# Mutating a nanobody against a bacterial methyltransferase-related protein

The target is a bacterial methylated-DNA-[protein]-cysteine S-methyltransferase DNA binding domain-containing protein.

Target sequence: MSESHPLYQRIYALVRQIPPGKVATYGQIARLVGGCTPRMVGYAMAAVPNGSDVPWQRVINSRGGISPRANPFGELAQRALLEAEGIRFDENGRADLETCAWLGPDLI

Starting nanobody, numbered sequentially along its chain: QLQLVESGGGLVQAGGSMRLSCAASGTIRVLVMGWHRQAPGKQRELVAKIGSSVTEYDDSVKGRFTISRDNTKNTVYLQMNSLKVEDTAVYYCAASLVTRPGEIYWGQGTQVTVSS

All structures and binding effects here are predicted by computation; none has been measured.

## Val54→Ile and Glu56→Tyr

In the binder's CDR2 loop, Val54 rests against target Arg79, and Glu56 grazes target Leu76. What happens with the larger Ile and Tyr?

Predicted binding is much weaker, so the starting design stays. The mutant has no reliable bound structure to show which mutation is responsible.

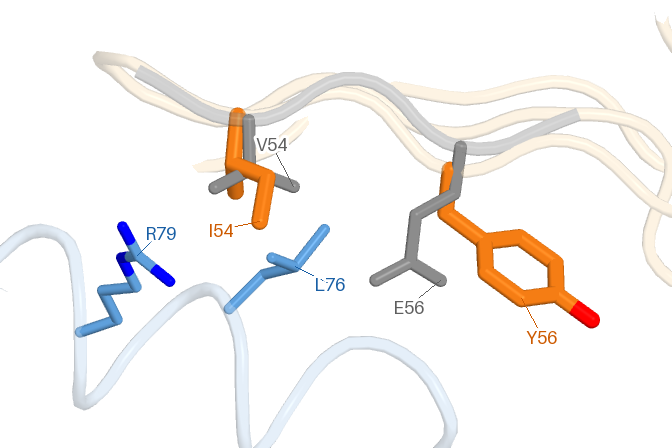
Val54→Ile and Glu56→Tyr beside target Leu76 and Arg79, with old side chains gray, new ones orange and target residues blue. Here and below, any dashes link polar atoms that lie close in one sampled model; the text follows the consensus of the predictions, so the two can differ.

## Gly51→Glu and Ser53→Thr

Also in CDR2, Gly51 brushes target Leu76, while Ser53 hydrogen-bonds to target Glu83. How do Glu and Thr fare?

The mutant ranks far worse and cannot be placed with confidence. Thr keeps a hydroxyl, so crowding from its extra methyl or from Glu51 may be the problem.

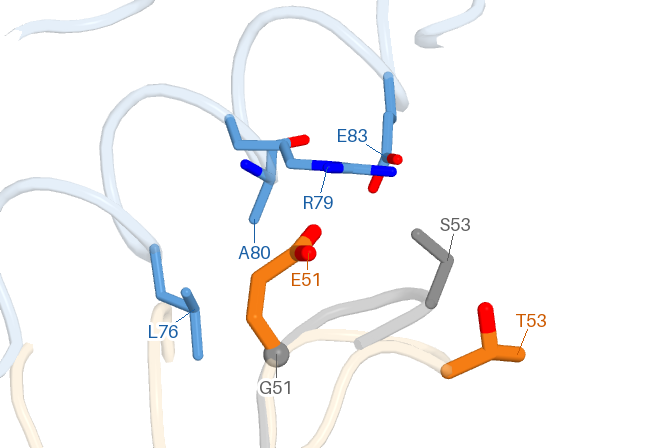
Gly51→Glu and Ser53→Thr on the earlier pose, with target Leu76 and Glu83.

## Gly102→Asn and Glu103→Asp

In the binder's CDR3, Gly102 lightly contacts target Asn71, and Glu103 skims target Asn50 and Asn71. What do Asn and the shorter Asp bring?

The pair comes out ahead in the prediction and is carried forward. Asn102 makes a backbone hydrogen bond with target Asn71, and Asp103 hydrogen-bonds to target Asn50. The shorter acid may meet that amide at a better distance, though either mutation could explain the gain.

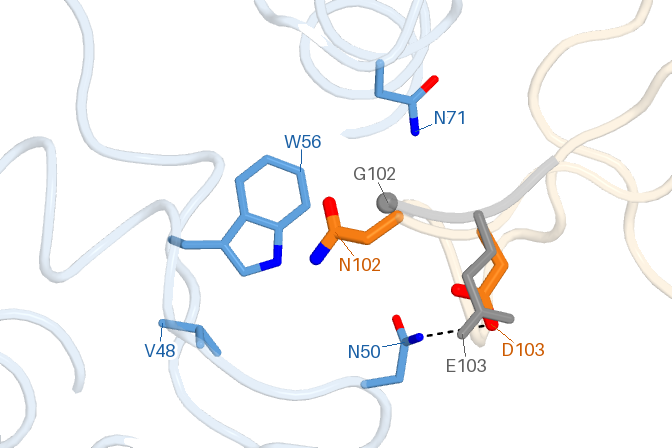
Gly102→Asn and Glu103→Asp with target Asn50, Trp56 and Asn71.

## Glu56→Lys and Ser96→Ala

Binder Glu56 only just reaches target Leu76, and CDR3's Ser96 lies loosely against target Phe73 and Ala77. What follows from reversing one's charge and removing the other's hydroxyl?

Predicted binding is stronger, and both mutations are kept. Lys56 remains peripheral, while Ala96 packs against target Phe73. A methyl group plausibly suits that ring better than a polar hydroxyl, but the charge change may also contribute.

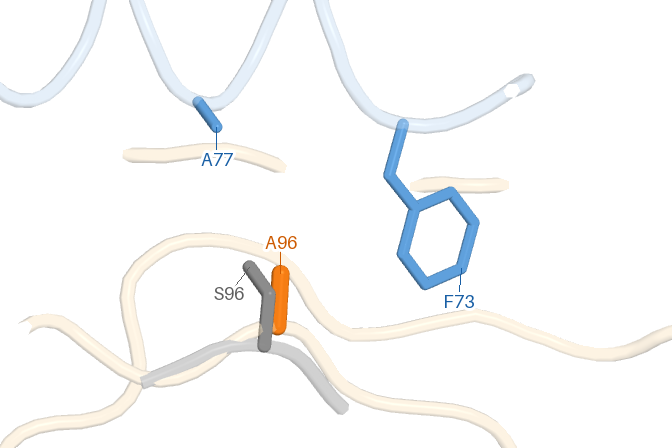
Ser96→Ala beside target Phe73 and Ala77.

## Ser52→Pro and Thr99→Pro

CDR2's Ser52 hydrogen-bonds to target Glu83, and CDR3's Thr99 grazes target Asn50 and Gly51. What does a proline in each loop do?

This mutant falls far behind in the prediction, with no dependable pose. Proline restricts the backbone, so the pair may distort a loop in this design.

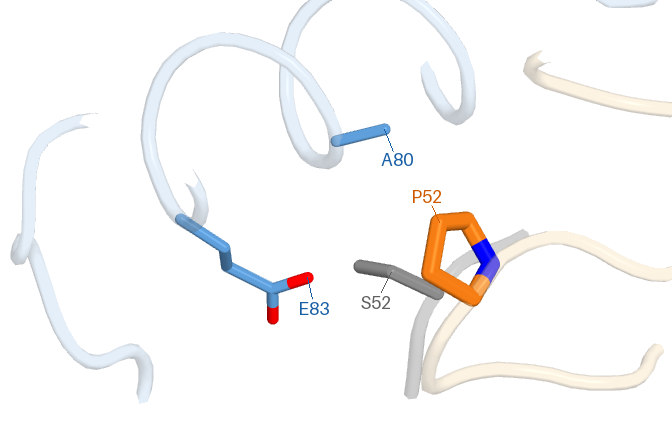
Ser52→Pro with target Ala80 and Glu83.

## Lys49→Phe and Arg100→Asn

CDR2's Lys49 lies against target Phe73 and Leu76, hydrogen-bonds to the backbone of target Pro72 and forms a salt bridge with target Glu75. Binder Arg100 leans on target Asn50. How do Phe and Asn compare?

They rank far worse, and no convincing complex emerges. Phe cannot reproduce lysine's polar bonds, which probably accounts for part of the loss.

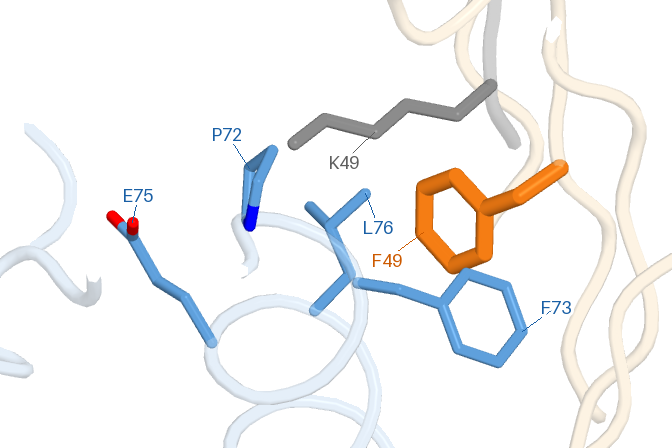
Lys49→Phe among target Pro72, Phe73, Glu75 and Leu76.

## Ser52→Pro and Asn102→Asp

Binder Ser52 bonds to target Glu83, and binder Asn102 has a backbone hydrogen bond with target Asn71. What if they become Pro and Asp?

Predicted binding is far weaker, and the pose is uncertain. Asp resembles Asn in shape, so its charge next to binder Asp103 is one possible cause.

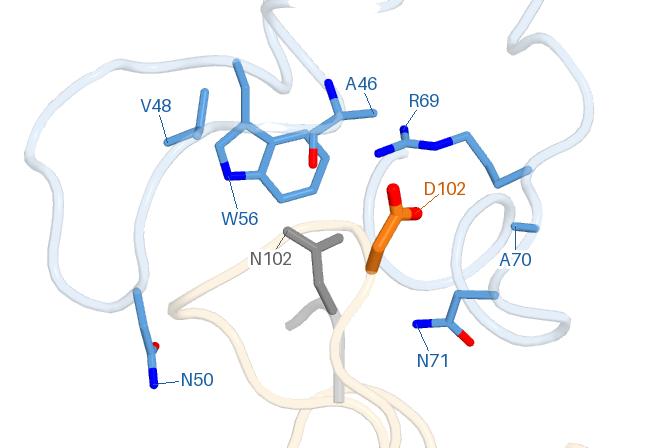
Asn102→Asp near target Asn50, Trp56 and Asn71.

## Pro101→Glu and Asp103→Ile

CDR3's Pro101 nestles against target Trp56 and Leu81, while Asp103 hydrogen-bonds to target Asn50. How does the loop respond to Glu and Ile?

The mutant ranks much worse and lacks a trustworthy pose. The chemistry seems mismatched twice: Glu brings charge to a nonpolar patch, and Ile's side chain cannot hydrogen-bond.

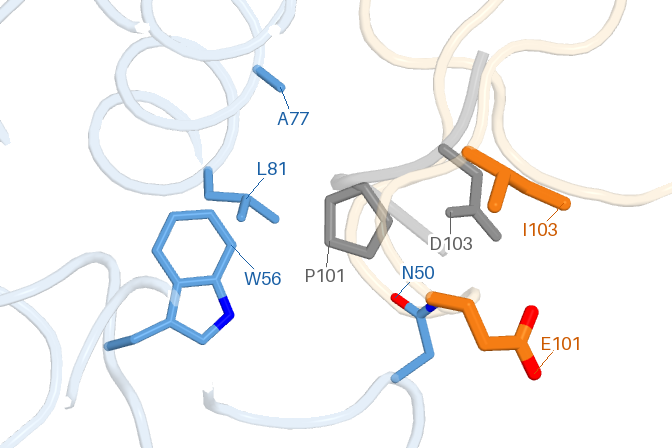
Pro101→Glu and Asp103→Ile on the earlier pose, with target Asn50, Trp56 and Leu81.

## Gly34→Val and Arg100→Leu

CDR1's Gly34 faintly contacts target Phe73, and CDR3's Arg100 rests on target Asn50. What comes of making both hydrophobic?

Predicted binding drops sharply, leaving no credible complex. Val may need room that is unavailable beside the ring, though losing Arg100 could matter too.

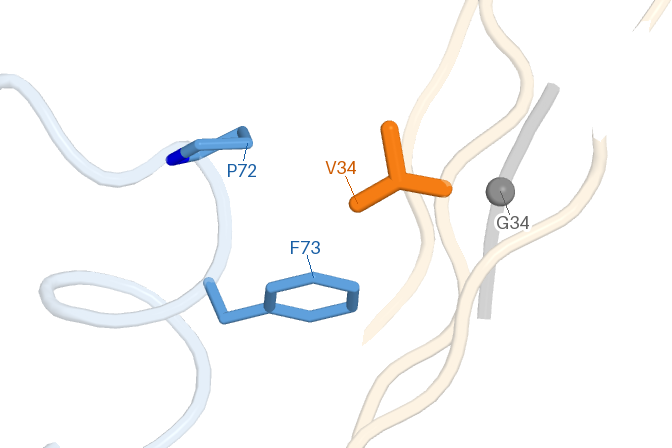
Gly34→Val beside target Pro72 and Phe73.

## Ser53→Asp and Ala94→Val

Binder Ser53 now hydrogen-bonds to target Arg79 and Glu83, and binder Ala94 touches target Phe73. How do an acid and a larger nonpolar group fare?

They come out far behind in the prediction, without a reliable placement. Asp could repel Glu83, and Val could crowd Phe73.

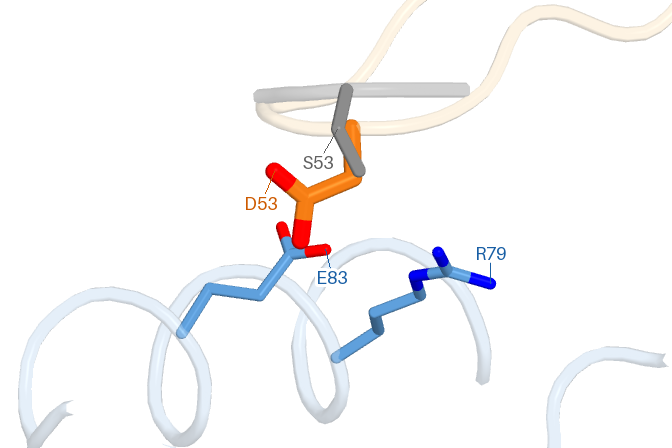
Ser53→Asp on the earlier pose, with target Arg79 and Glu83.

## Met33→Tyr and Gly34→Tyr

CDR1's Met33 and Gly34 both make glancing contact with target Phe73. What happens with two tyrosines near that ring?

Predicted binding is much weaker, and the binding mode is unresolved. Aromatic rings can stack, but these probably lack the space.

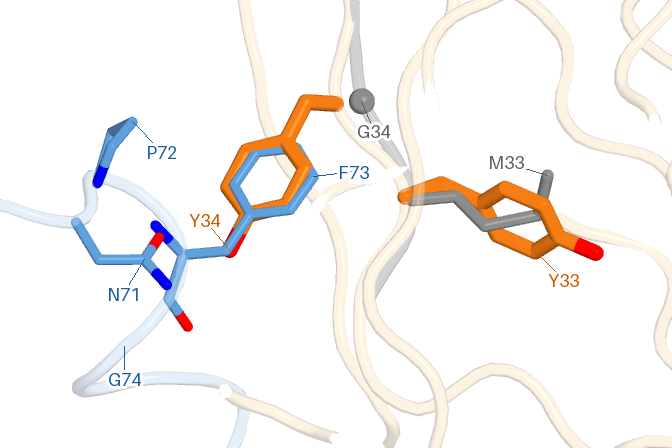
Met33→Tyr and Gly34→Tyr on the earlier pose, with target Pro72 and Phe73.

## Arg29→Phe and Lys49→Leu

CDR1's Arg29 grazes target Ala84, while binder Lys49 engages target Pro72, Phe73, Glu75 and Leu76. What if both positive charges give way to nonpolar groups?

The mutant ranks worse. Phe29 finds no lasting contact, and Leu49 packs against target Pro72 and Phe73 without lysine's polar bonds. Binder Lys56 picks up target Glu75 and Leu76, but binder Asn102 loses its bond to target Asn71, and binder Ile104 leaves target Asn71 and Pro72. Replacing the salt bridge is apparently not enough.

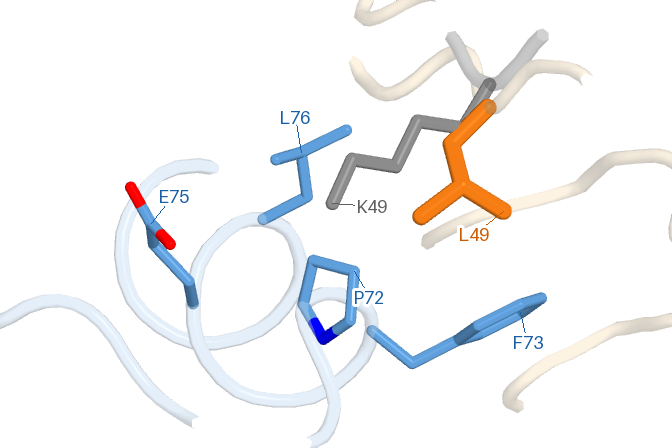
Lys49→Leu among target Pro72, Phe73, Glu75 and Leu76.

## Gly51→Lys and Asp103→Trp

Binder Gly51 brushes target Leu76, and binder Asp103 bonds to target Asn50. What do the much larger Lys and Trp do?

The prediction puts them far behind, with no clear pose. Added bulk at either site could disturb the fit.

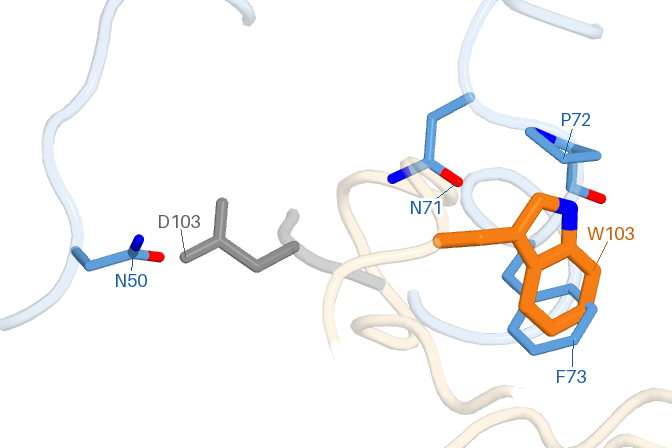
Asp103→Trp on the earlier pose, with target Asn50, Asn71 and Pro72.

## Pro101→Asn and Asn102→Thr

Binder Pro101 sits against target Trp56 and Leu81, next to binder Asn102 and its backbone bond with target Asn71. How do Asn and Thr serve here?

They rank far worse, yielding no dependable structure. Losing proline may cost both nonpolar packing and loop rigidity.

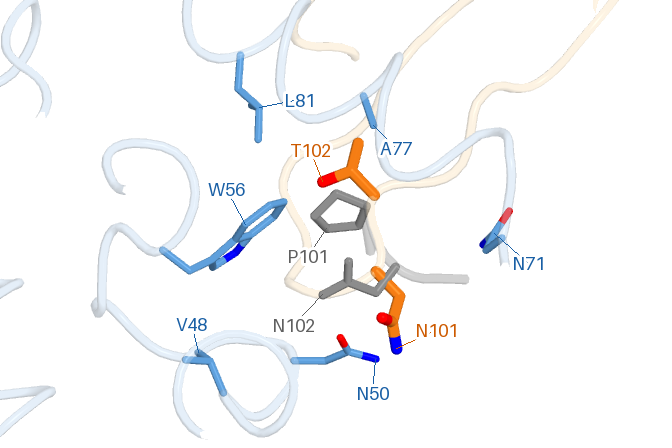
Pro101→Asn and Asn102→Thr with target Trp56, Asn71 and Leu81.

## Val30→Asn and Leu97→Pro

Neither CDR1's Val30 nor CDR3's Leu97 consistently touches the target. Does changing them to Asn and Pro matter?

Predicted binding is stronger, making this the best design so far. The new residues also lack steady contacts, but binder Val98 takes over from binder Leu31 against Ala77, Ala80 and Leu81 on the target helix. The effect seems indirect, perhaps through Pro97 shaping CDR3 or Asn30 shifting CDR1.

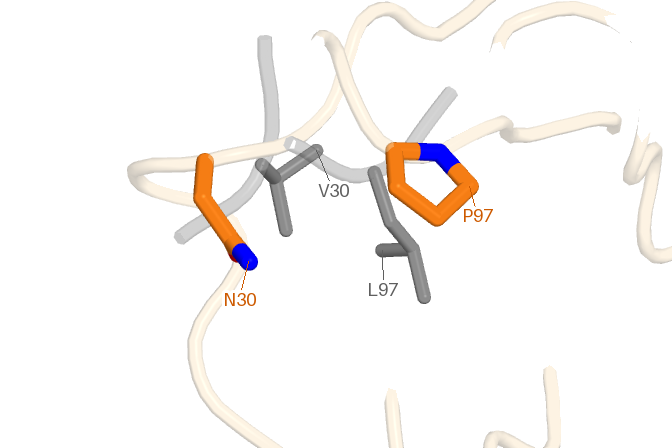
Val30→Asn and Leu97→Pro, with no target residue close enough to draw.

## Ser52→Pro and Asp103→Glu

In this updated binder, Ser52 still hydrogen-bonds to target Glu83, and Asp103 to target Asn50. What happens with Pro and a return to Glu?

The mutant ranks about the same and is not adopted. Pro52 packs against target Ala80, Glu103 only skims target Asn50, and binder Val32 and Val98 lose target Ala77. The new packing may offset these losses. Pro52 is thus tolerable here, so its earlier setbacks may reflect the accompanying mutations or the earlier design.

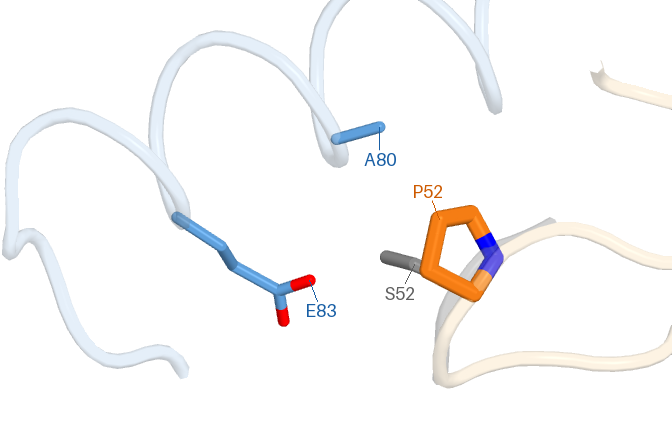
Ser52→Pro beside target Ala80 and Glu83.

## Pro101→Leu and Asn102→Tyr

Binder Pro101 now contacts target Trp56, Phe73, Gly74 and Ala77. Its backbone and binder Asn102 both hydrogen-bond to target Asn71. How do the bulkier Leu and Tyr compare?

Predicted binding is far weaker. Leu101 keeps most of those contacts, both new residues make backbone hydrogen bonds with target Asn50, and Tyr102 also bonds to the backbone of target Ala46. However, binder Val98, Arg100 and Ile104 lose target Ala80, Asn50 and Pro72, respectively. The local gains seem to come at the expense of the whole loop's fit.

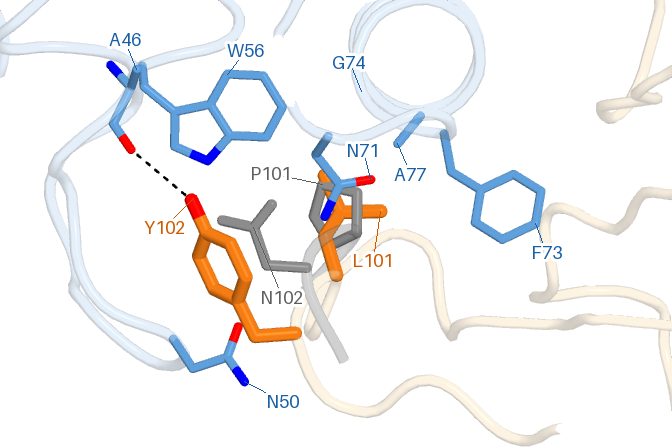
Pro101→Leu and Asn102→Tyr with target Ala46, Asn50, Trp56 and Asn71.

## Ser52→Phe and Ser53→Pro

Both binder serines hydrogen-bond to target Glu83. What results from placing Phe and Pro there?

The mutant ranks much worse and has no secure pose. Removing both hydroxyls likely leaves the acid without partners, and proline may also bend CDR2.

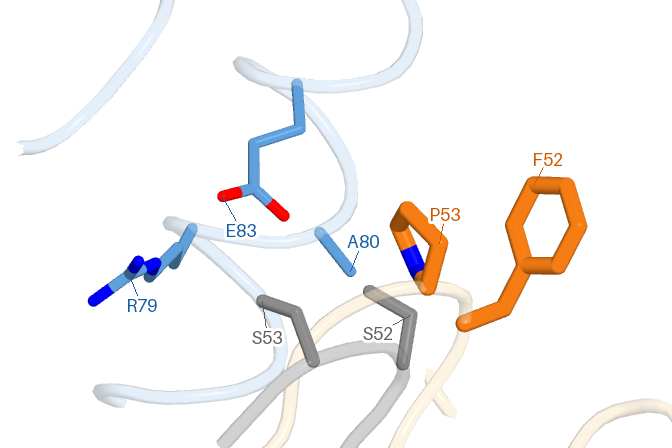
Ser52→Phe and Ser53→Pro with target Arg79, Ala80 and Glu83.

## Gly34→Ala and Gly51→Ile

Binder Gly34 and Gly51 lightly touch target Phe73 and Leu76, respectively. What does giving each a nonpolar side chain do?

The pair comes out far behind in the prediction and cannot be reliably placed. As with the other replacements of these glycines, crowding or backbone strain is plausible.

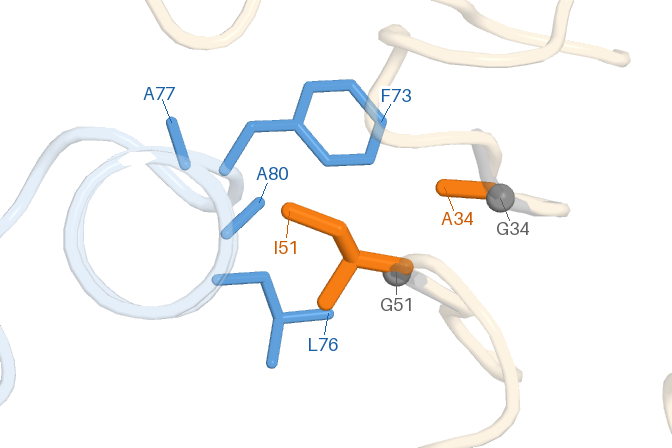
Gly34→Ala and Gly51→Ile on the earlier pose, with target Phe73 and Leu76.

## What this target wants from a binder

The best design overall carries Val30→Asn, Glu56→Lys, Ser96→Ala, Leu97→Pro, Gly102→Asn and Glu103→Asp. It ranks far better than the start, with a confidently predicted interface.

Final sequence: QLQLVESGGGLVQAGGSMRLSCAASGTIRNLVMGWHRQAPGKQRELVAKIGSSVTKYDDSVKGRFTISRDNTKNTVYLQMNSLKVEDTAVYYCAAAPVTRPNDIYWGQGTQVTVSS

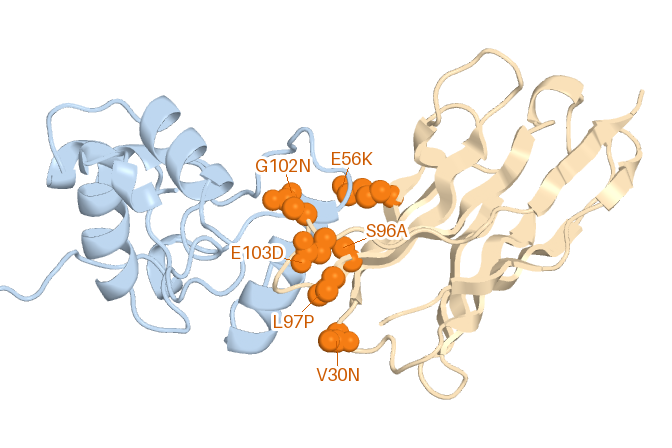
The final complex, with the target pale blue, the binder pale orange and mutated side chains as orange spheres.

The predictions favor compact nonpolar side chains around target Phe73, supplied by binder Val32, Ala94, Ala96 and Pro101, with binder Val54 and Val98 along the target helix. Polar groups complete the fit: binder Lys49 bonds to the backbone of target Pro72, binder Ser52 and Ser53 to target Glu83, and binder Asn102 and Asp103 to target Asn71 and Asn50, respectively. Noncontacting loop positions also appear to matter.

The predictions disfavor enlarging binder Gly34 or Gly51, making position 49 or 103 hydrophobic, and replacing Ser53 or Pro101. Because every mutant changes two residues, each of these preferences remains an inference.